Interviewer: What is the target, and where is its site?

Designer: It is 7,8-dihydroneopterin aldolase from a Bacteroidota bacterium. The site spans a short helix, neighbouring strands and loops. Every structure and binding outcome here comes from computational prediction, not measurement.

Interviewer: The target sequence is: MVTIELEEIEFYAHHGCFDEERTIGTRFTVSLTIKARVDRAVDSDKLQDTIDYQQIVEITASEMKRPSNLLEHVAGRIASALMNSFPAIEKIKVKVSKMNPPLCCHTNKVSVCIQQSREKP

The 63-residue minibinder, which receives all the changes, starts as: SEEELSKMSQEEKDELMNAYHDAAMGLYRFGKKKGILNKEVMEAVLELSRMQEATFEYYVAHR

The two are predicted to dock like this:
């Protein structure tokens, strides 16, 4: 079992419940922790024996382009999309962070973190 | 402009993005509160939003 981490992938997006959030947009980051059955790549040194990190980024970016009301929802969409696209993934942790949340305090970001494990095939 | 952005540190670009965001958000919320999200107000909001996004694109391309 290999752990793959993609840390703080940066996006500009419009997730949020309020009209101003949907209109103006702000910065987001996505961090992915992926546990996958790709141990063969440790010895083979072949790209085909692992998960293509560029495809992980492309799928994540595709989900980030479509606005969601809740950070939990967009995080869930990313997790499901990656789990469906790569059967070798056994477990995924998705952290979505939103900059400039519309809060009345001096918090410059809010984060949601979810985990999803593979169930029966 | 791209020339101006090229002279900024990453911290300065971060601050600029926050400034554009806050300005757009403040103007939008004022216009909504007063019922005056007219063409001129929305054009200003959208321009500030575009400037935030353009700064972001430069920021990530030149990290």
């Amino acid at each position: 079992m290999v752990t793959i981490e993609l840390e703080e992938i940066e996006f500009y997006a419009h997730h949020g419940c309020f009209d101003e959030e949907r209109t103006i947009g702000t910065r987001f980051t996505v961090s992915l922790t992926i546990k996958a059955r790709v141990d063969r790549a440790v010895d083979s040194d072949k790209l085909q024996d692992t998960i293509d990190y560029q495809q992980i980024v492309e799928i994540t970016a595709s989900e980030m382009k479509r606005p969601s009301n809740l950070l939990e929802h967009v995080a869930g969409r990313i997790a499901s999309a990656l789990m469906n696209s790569f059967p070798a993934i056994e477990k995924i942790k998705v952290k979505v962070s939103k900059m400039n949340p519309p809060l009345c305090c001096h918090t410059n970001k809010v984060s949601v973190c979810i985990q999803q494990s593979r169930e029966k095939p | 402009s791209e020339e101006e952005l090229s002279k900024m540190s990453q911290e300065e670009k971060d601050e600029l993005m926050n400034a554009y965001h806050d300005a757009a958000m403040g103007l939008y919320r004022f216009g909504k509160k007063k019922g005056i999200l007219n063409k001129e107000v929305m054009e200003a909001v959208l321009e500030l939003s575009r400037m935030q996004e353009a700064t972001f694109e430069y920021y990530v391309a030149h990290r």

Binder Gln52 lies against target Tyr12, hydrogen-bonding to it and to the target's Gly25 backbone. Is the Q52L variant predicted to bind less well?

Designer: No, it is predicted to bind better, and it becomes the parent sequence. Leu52 gives up the hydrogen bonds but stays against the ring. Leucine probably fits there at a lower cost of shedding water.

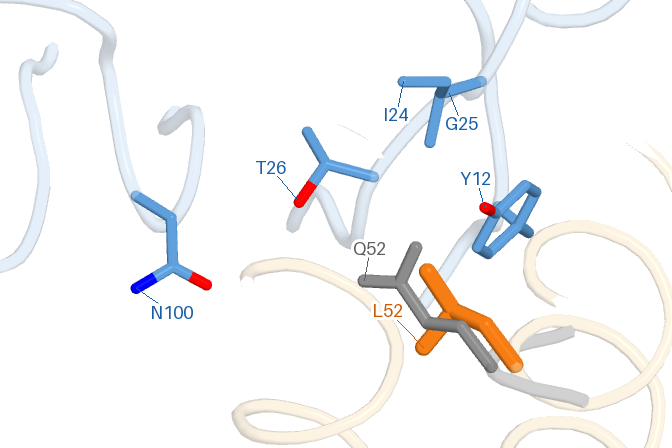
Q52L beside target Tyr12 and Gly25, with the old side chain gray, the new one orange and target residues blue. Each close-up shows one of several predicted models, with close polar atoms joined by dashes; the description keeps to bonds found in a majority of the models.

Interviewer: Imagine only Y20L, at a binder position with no lasting target contact. How would the modelled affinity compare?

Designer: Predicted affinity is roughly unchanged, so the parent sequence stays. Leucine doesn't engage the target either, though contacts around target Asn100 shift.

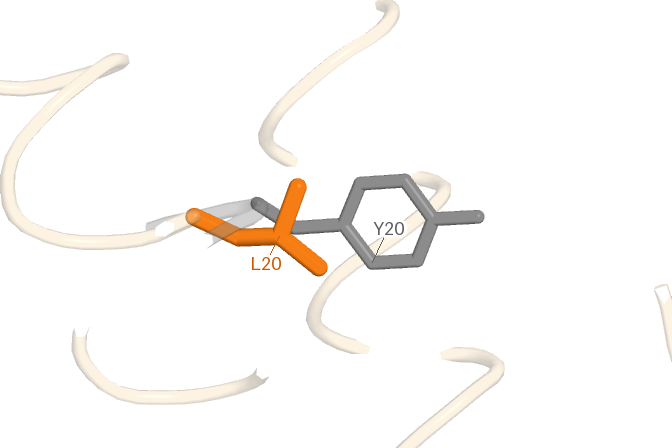
Y20L, with no target residue close enough to draw.

Interviewer: Binder Met25 rests on target Glu20 and Ile24, Leu52 meets target Tyr12, and Arg63 pairs with target Glu10. Rate M25F, L52I and R63W together for predicted affinity.

Designer: Negative, most likely, so they are dropped. Phe25 reaches more of the target and Ile52 keeps its contact, but Trp63 loses the salt bridge. That loss may contribute, though no change is isolated.

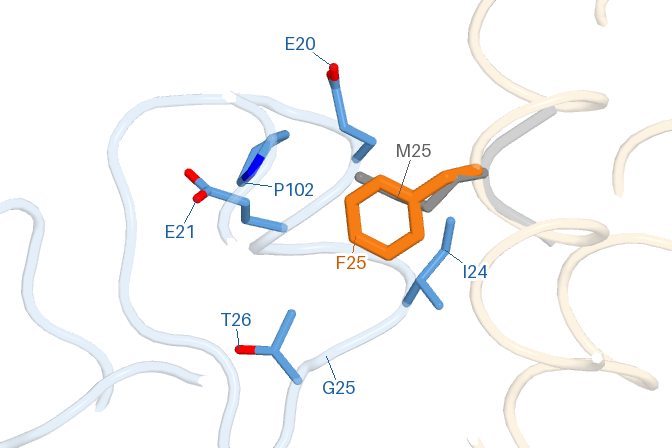
M25F near target Glu20, Ile24 and Pro102.

Interviewer: Binder Asp14 pairs with target Arg27, while binder Ala24 and Val45 touch target Ile24. With D14V, A24I and V45P, is the binder expected to hold on differently?

Designer: Yes, its predicted hold is far weaker, and no reliable placement emerges. Proline may disrupt the third helix, isoleucine may crowd the interface, and valine cannot form a salt bridge.

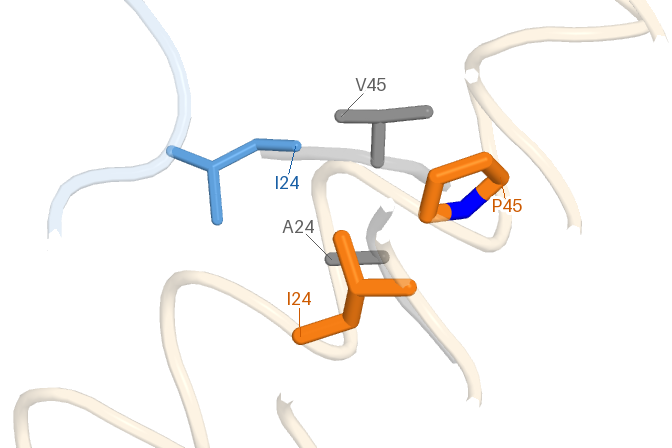
A24I and V45P around target Ile24.

Interviewer: D14Q, A24Y and R63E replace the binder's partners for target Arg27, Ile24 and Glu10. Is the modelled association less stable?

Designer: Yes, it is predicted to be much less stable, with the binding arrangement uncertain. Lost charge pairing or a bulky ring in alanine's place could be responsible.

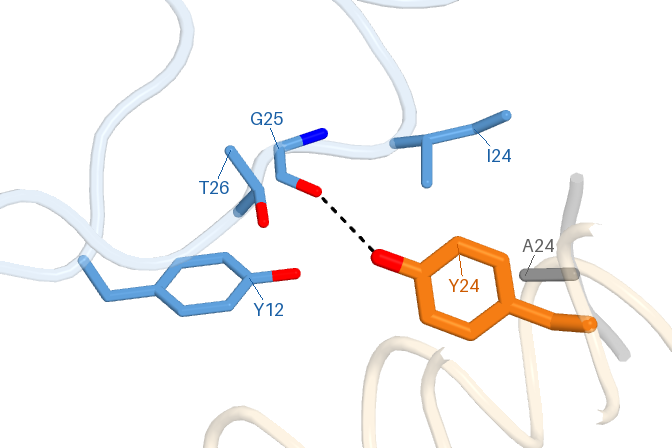
A24Y near target Tyr12 and Ile24.

Interviewer: Binder His21 touches target Thr26 and Asn100, while binder Gly31 and Lys39 have no steady partners. Are H21Y, G31S and K39E expected to weaken binding?

Designer: No, better binding is expected, and all three enter the parent sequence. Tyr21 keeps histidine's contacts, reaches target Ile24 and hydrogen-bonds to the target's Asn100 backbone. Ser31 and Glu39 stay off the interface, so the larger ring is a plausible explanation, but its effect isn't separated from theirs.

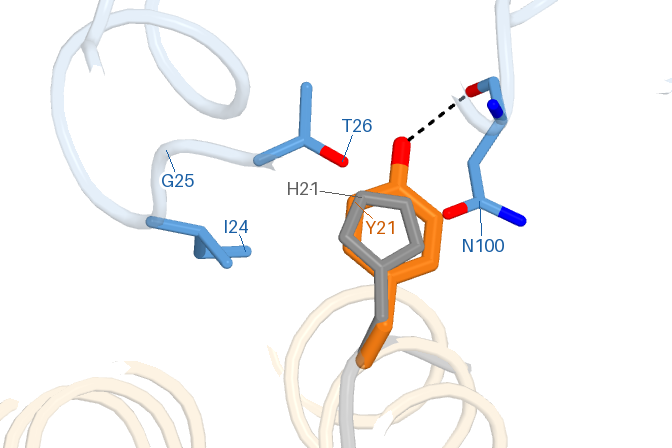
H21Y beside target Ile24, Thr26 and Asn100.

Interviewer: Imagine F30Y, M42L and L46K. Binder Phe30 is off the interface, and Met42 and Leu46 only graze target Thr23. How would predicted affinity compare?

Designer: It is modelled as comparable, so none is kept. Lys46 settles against target Thr23, while binder Arg29 loses some contact with target Glu20.

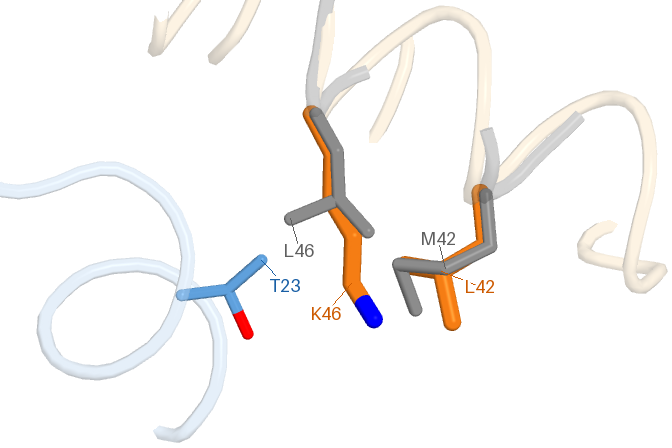
L46K and M42L near target Thr23.

Interviewer: Binder Met8 sits in a loop without a target partner. How do you rate M8L?

Designer: Most likely null for predicted affinity, and it isn't kept. Leu8 finds no partner either.

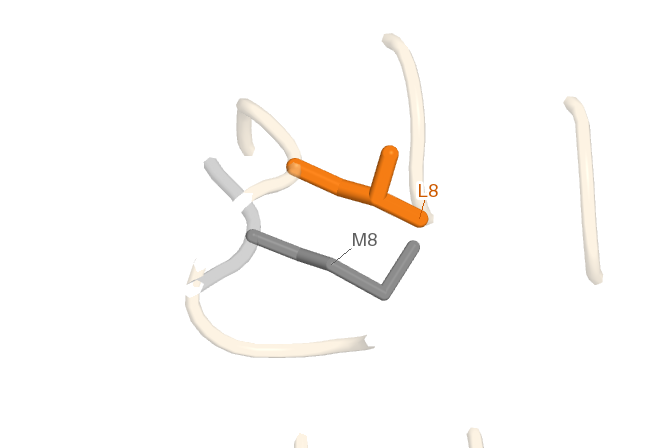
M8L, with no target residue in drawing range.

Interviewer: Binder Arg29 pairs with target Glu20, Phe56 covers target Glu10, Phe11, Tyr12 and Arg27, and binder Tyr59 brushes target Glu10. Do R29Y, F56L and Y59L alter the predicted hold?

Designer: Yes, the modelled hold weakens greatly. Tyr29 substitutes a hydrogen bond for the salt bridge, Leu56 retains only target Tyr12 and Arg27, and binder Leu59 disengages. Reduced coverage and lost charge pairing may both matter.

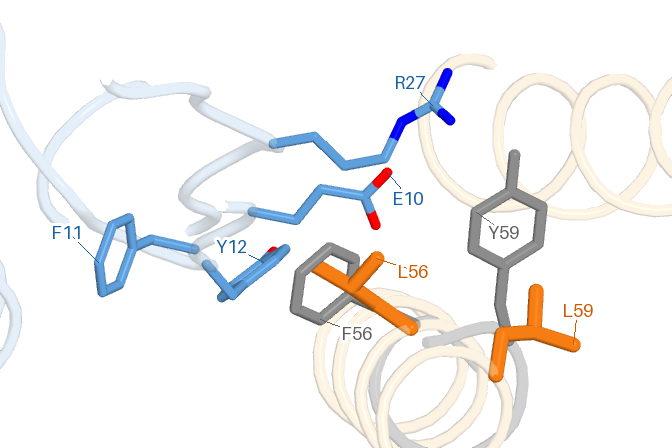
F56L and Y59L near target Glu10, Phe11, Tyr12 and Arg27.

Interviewer: Binder Asp14 pairs with target Arg27, and binder Leu52 and Glu53 lean on target Tyr12. Do D14P, L52F and E53D destabilize the modelled association?

Designer: Yes, severely in the prediction, which gives no trustworthy placement. A helical proline, an oversized ring or a shortened acid could each be at fault.

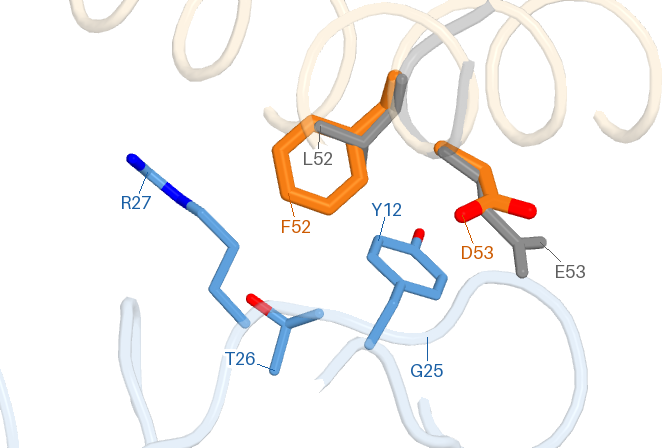
L52F and E53D, overlaid on the earlier design's pose, near target Tyr12 and Arg27.

Interviewer: Binder Leu46 skims target Thr23. Is a variant with L46K alone expected to bind less well?

Designer: No, comparable binding is predicted, and the parent sequence stands. Lysine makes fuller contact with that threonine, apparently to little benefit.

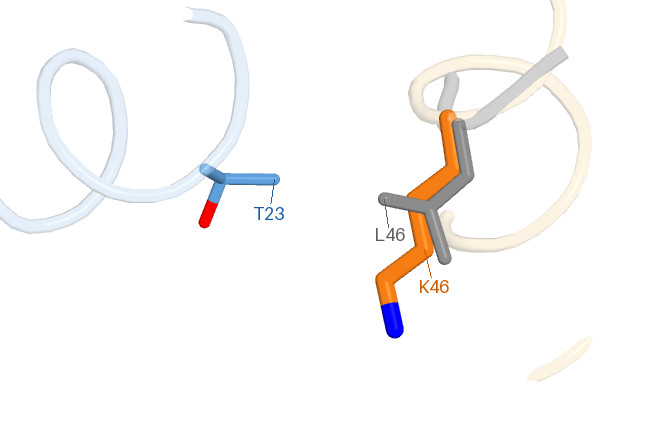
L46K beside target Thr23.

Interviewer: Imagine L46K with E4I and K34E, at two binder positions lacking target contacts. How would the computed affinity compare?

Designer: Predicted affinity is higher, and all three join the parent sequence. Lys46 again meets target Thr23, while binder Ile4 and Glu34 remain unpartnered. Since L46K alone is neutral, at least one of the others seems necessary, but the contacts don't explain why.

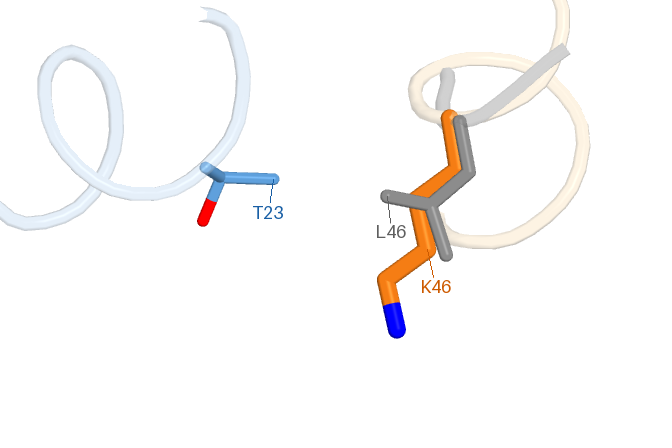
L46K next to target Thr23.

Interviewer: Binder Glu57 makes no regular target contact. Rate E57K for predicted affinity.

Designer: Null, most likely, so it is left out. Lys57 also stays clear, which may be why reversing the charge matters little.

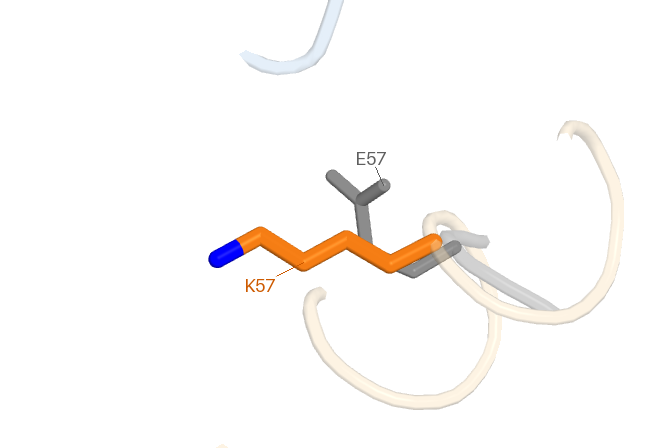
E57K, with no target residue near enough to show.

Interviewer: Binder Tyr21 now rests on target Ile24 and Thr26, while binder Gln10 and Asp22 are unengaged. Do Q10R, Y21E and D22Y change the modelled hold?

Designer: Yes, a far weaker hold is predicted. Yet Arg10 gains a salt bridge to target Glu10, and binder Glu21 hydrogen-bonds to target Thr26 and Asn100. Binder Tyr22 adds no contact. The polar gains may not repay losing the ring against target Ile24.

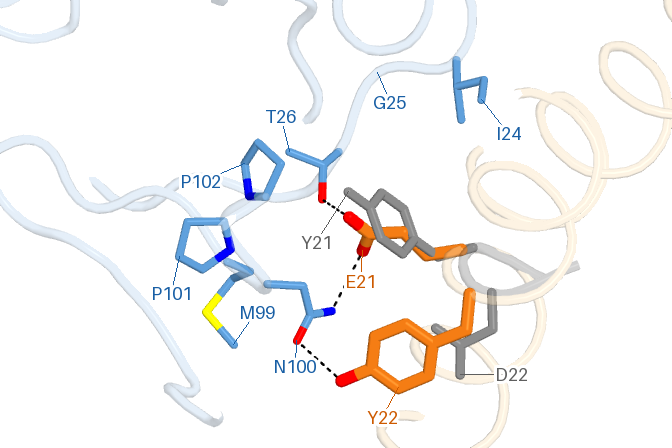
Y21E and D22Y near target Ile24, Thr26 and Asn100.

Interviewer: M8L, A19R and G26S all replace residues outside the interface. Is the association predicted to be less stable?

Designer: No, computed stability is about the same. None of the replacements engages the target, and none is kept.

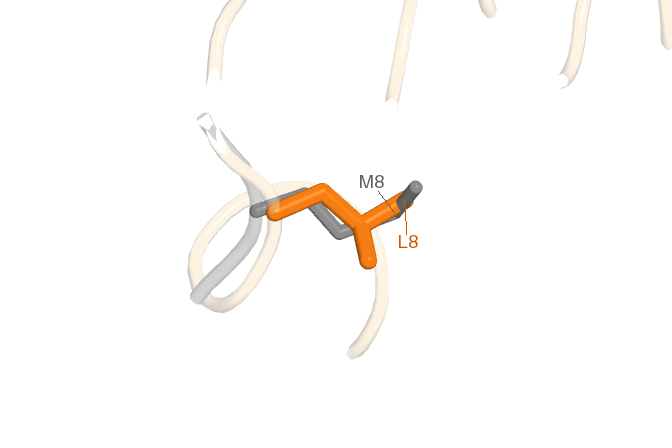
M8L, without any target residue close enough to appear.

Interviewer: M8L, Q10R and A19R again fall at positions without target partners. Is that variant predicted to bind less well?

Designer: No, similar binding is expected, so the parent sequence stays. Here Arg10 only brushes target Glu10, suggesting that their pairing is unreliable.

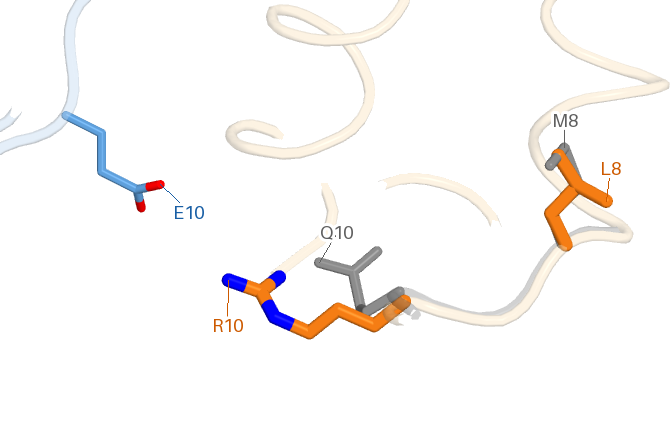
Q10R and M8L with target Glu10.

Interviewer: Binder Asn18 hydrogen-bonds to target Arg27, Val45 touches target Ile24, and Glu53 meets target Tyr12. Imagine N18M, V45F and E53L. How would the expected affinity compare?

Designer: It is predicted to be much lower. Leu53 keeps its contact, but Met18 loses the hydrogen bond and Phe45 leaves target Ile24, perhaps because it is too large. Either loss could contribute.

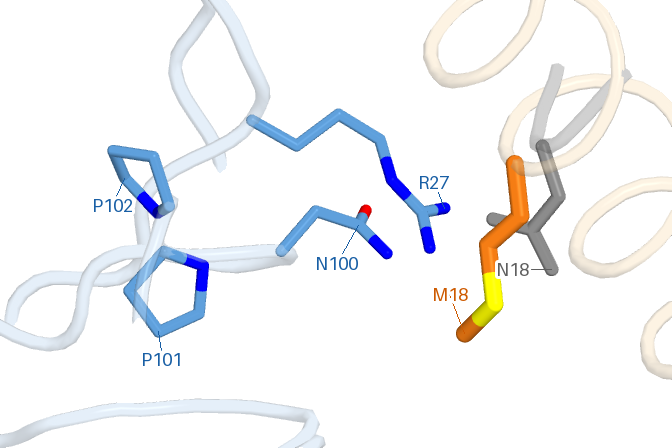
N18M near target Arg27 and Asn100.

Interviewer: Which design comes out best overall?

Designer: The one carrying E4I, H21Y, G31S, K34E, K39E, L46K and Q52L. It is predicted to bind far better than the start, with a confidently modelled interface.

Its sequence is: SEEILSKMSQEEKDELMNAYYDAAMGLYRFSKKEGILNEEVMEAVKELSRMLEATFEYYVAHR

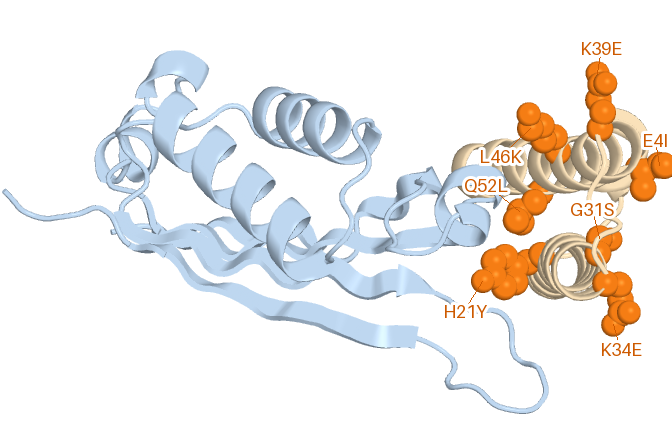
The final complex, with the target pale blue, the binder pale orange and side chains that differ from the start as orange spheres.

Interviewer: What does this target want from a binder?

Designer: The predictions favor snug, mostly nonpolar cover of two patches. Around target Ile24, the binder sets the larger Tyr21 and Met25 beside the compact Ala24, Val45 and Ser49, with the serine bonding to the target backbone. At target Tyr12, it places Leu52 and the broad ring of Phe56. Leucine over glutamine at binder position 52 is the only gain traced to a single change.

Around these patches, the favored designs keep complementary polar partners: binder Asp14 and Asn18 for target Arg27, and binder Arg29, Lys32 and Arg63 for target Glu20, Asp19 and Glu10, respectively.

The warnings come from combined changes, so each is tentative. In the binder, the predictions disfavor helical prolines, bulk at 24 or 45, losing the rings at 21 or 56, and giving up established salt bridges.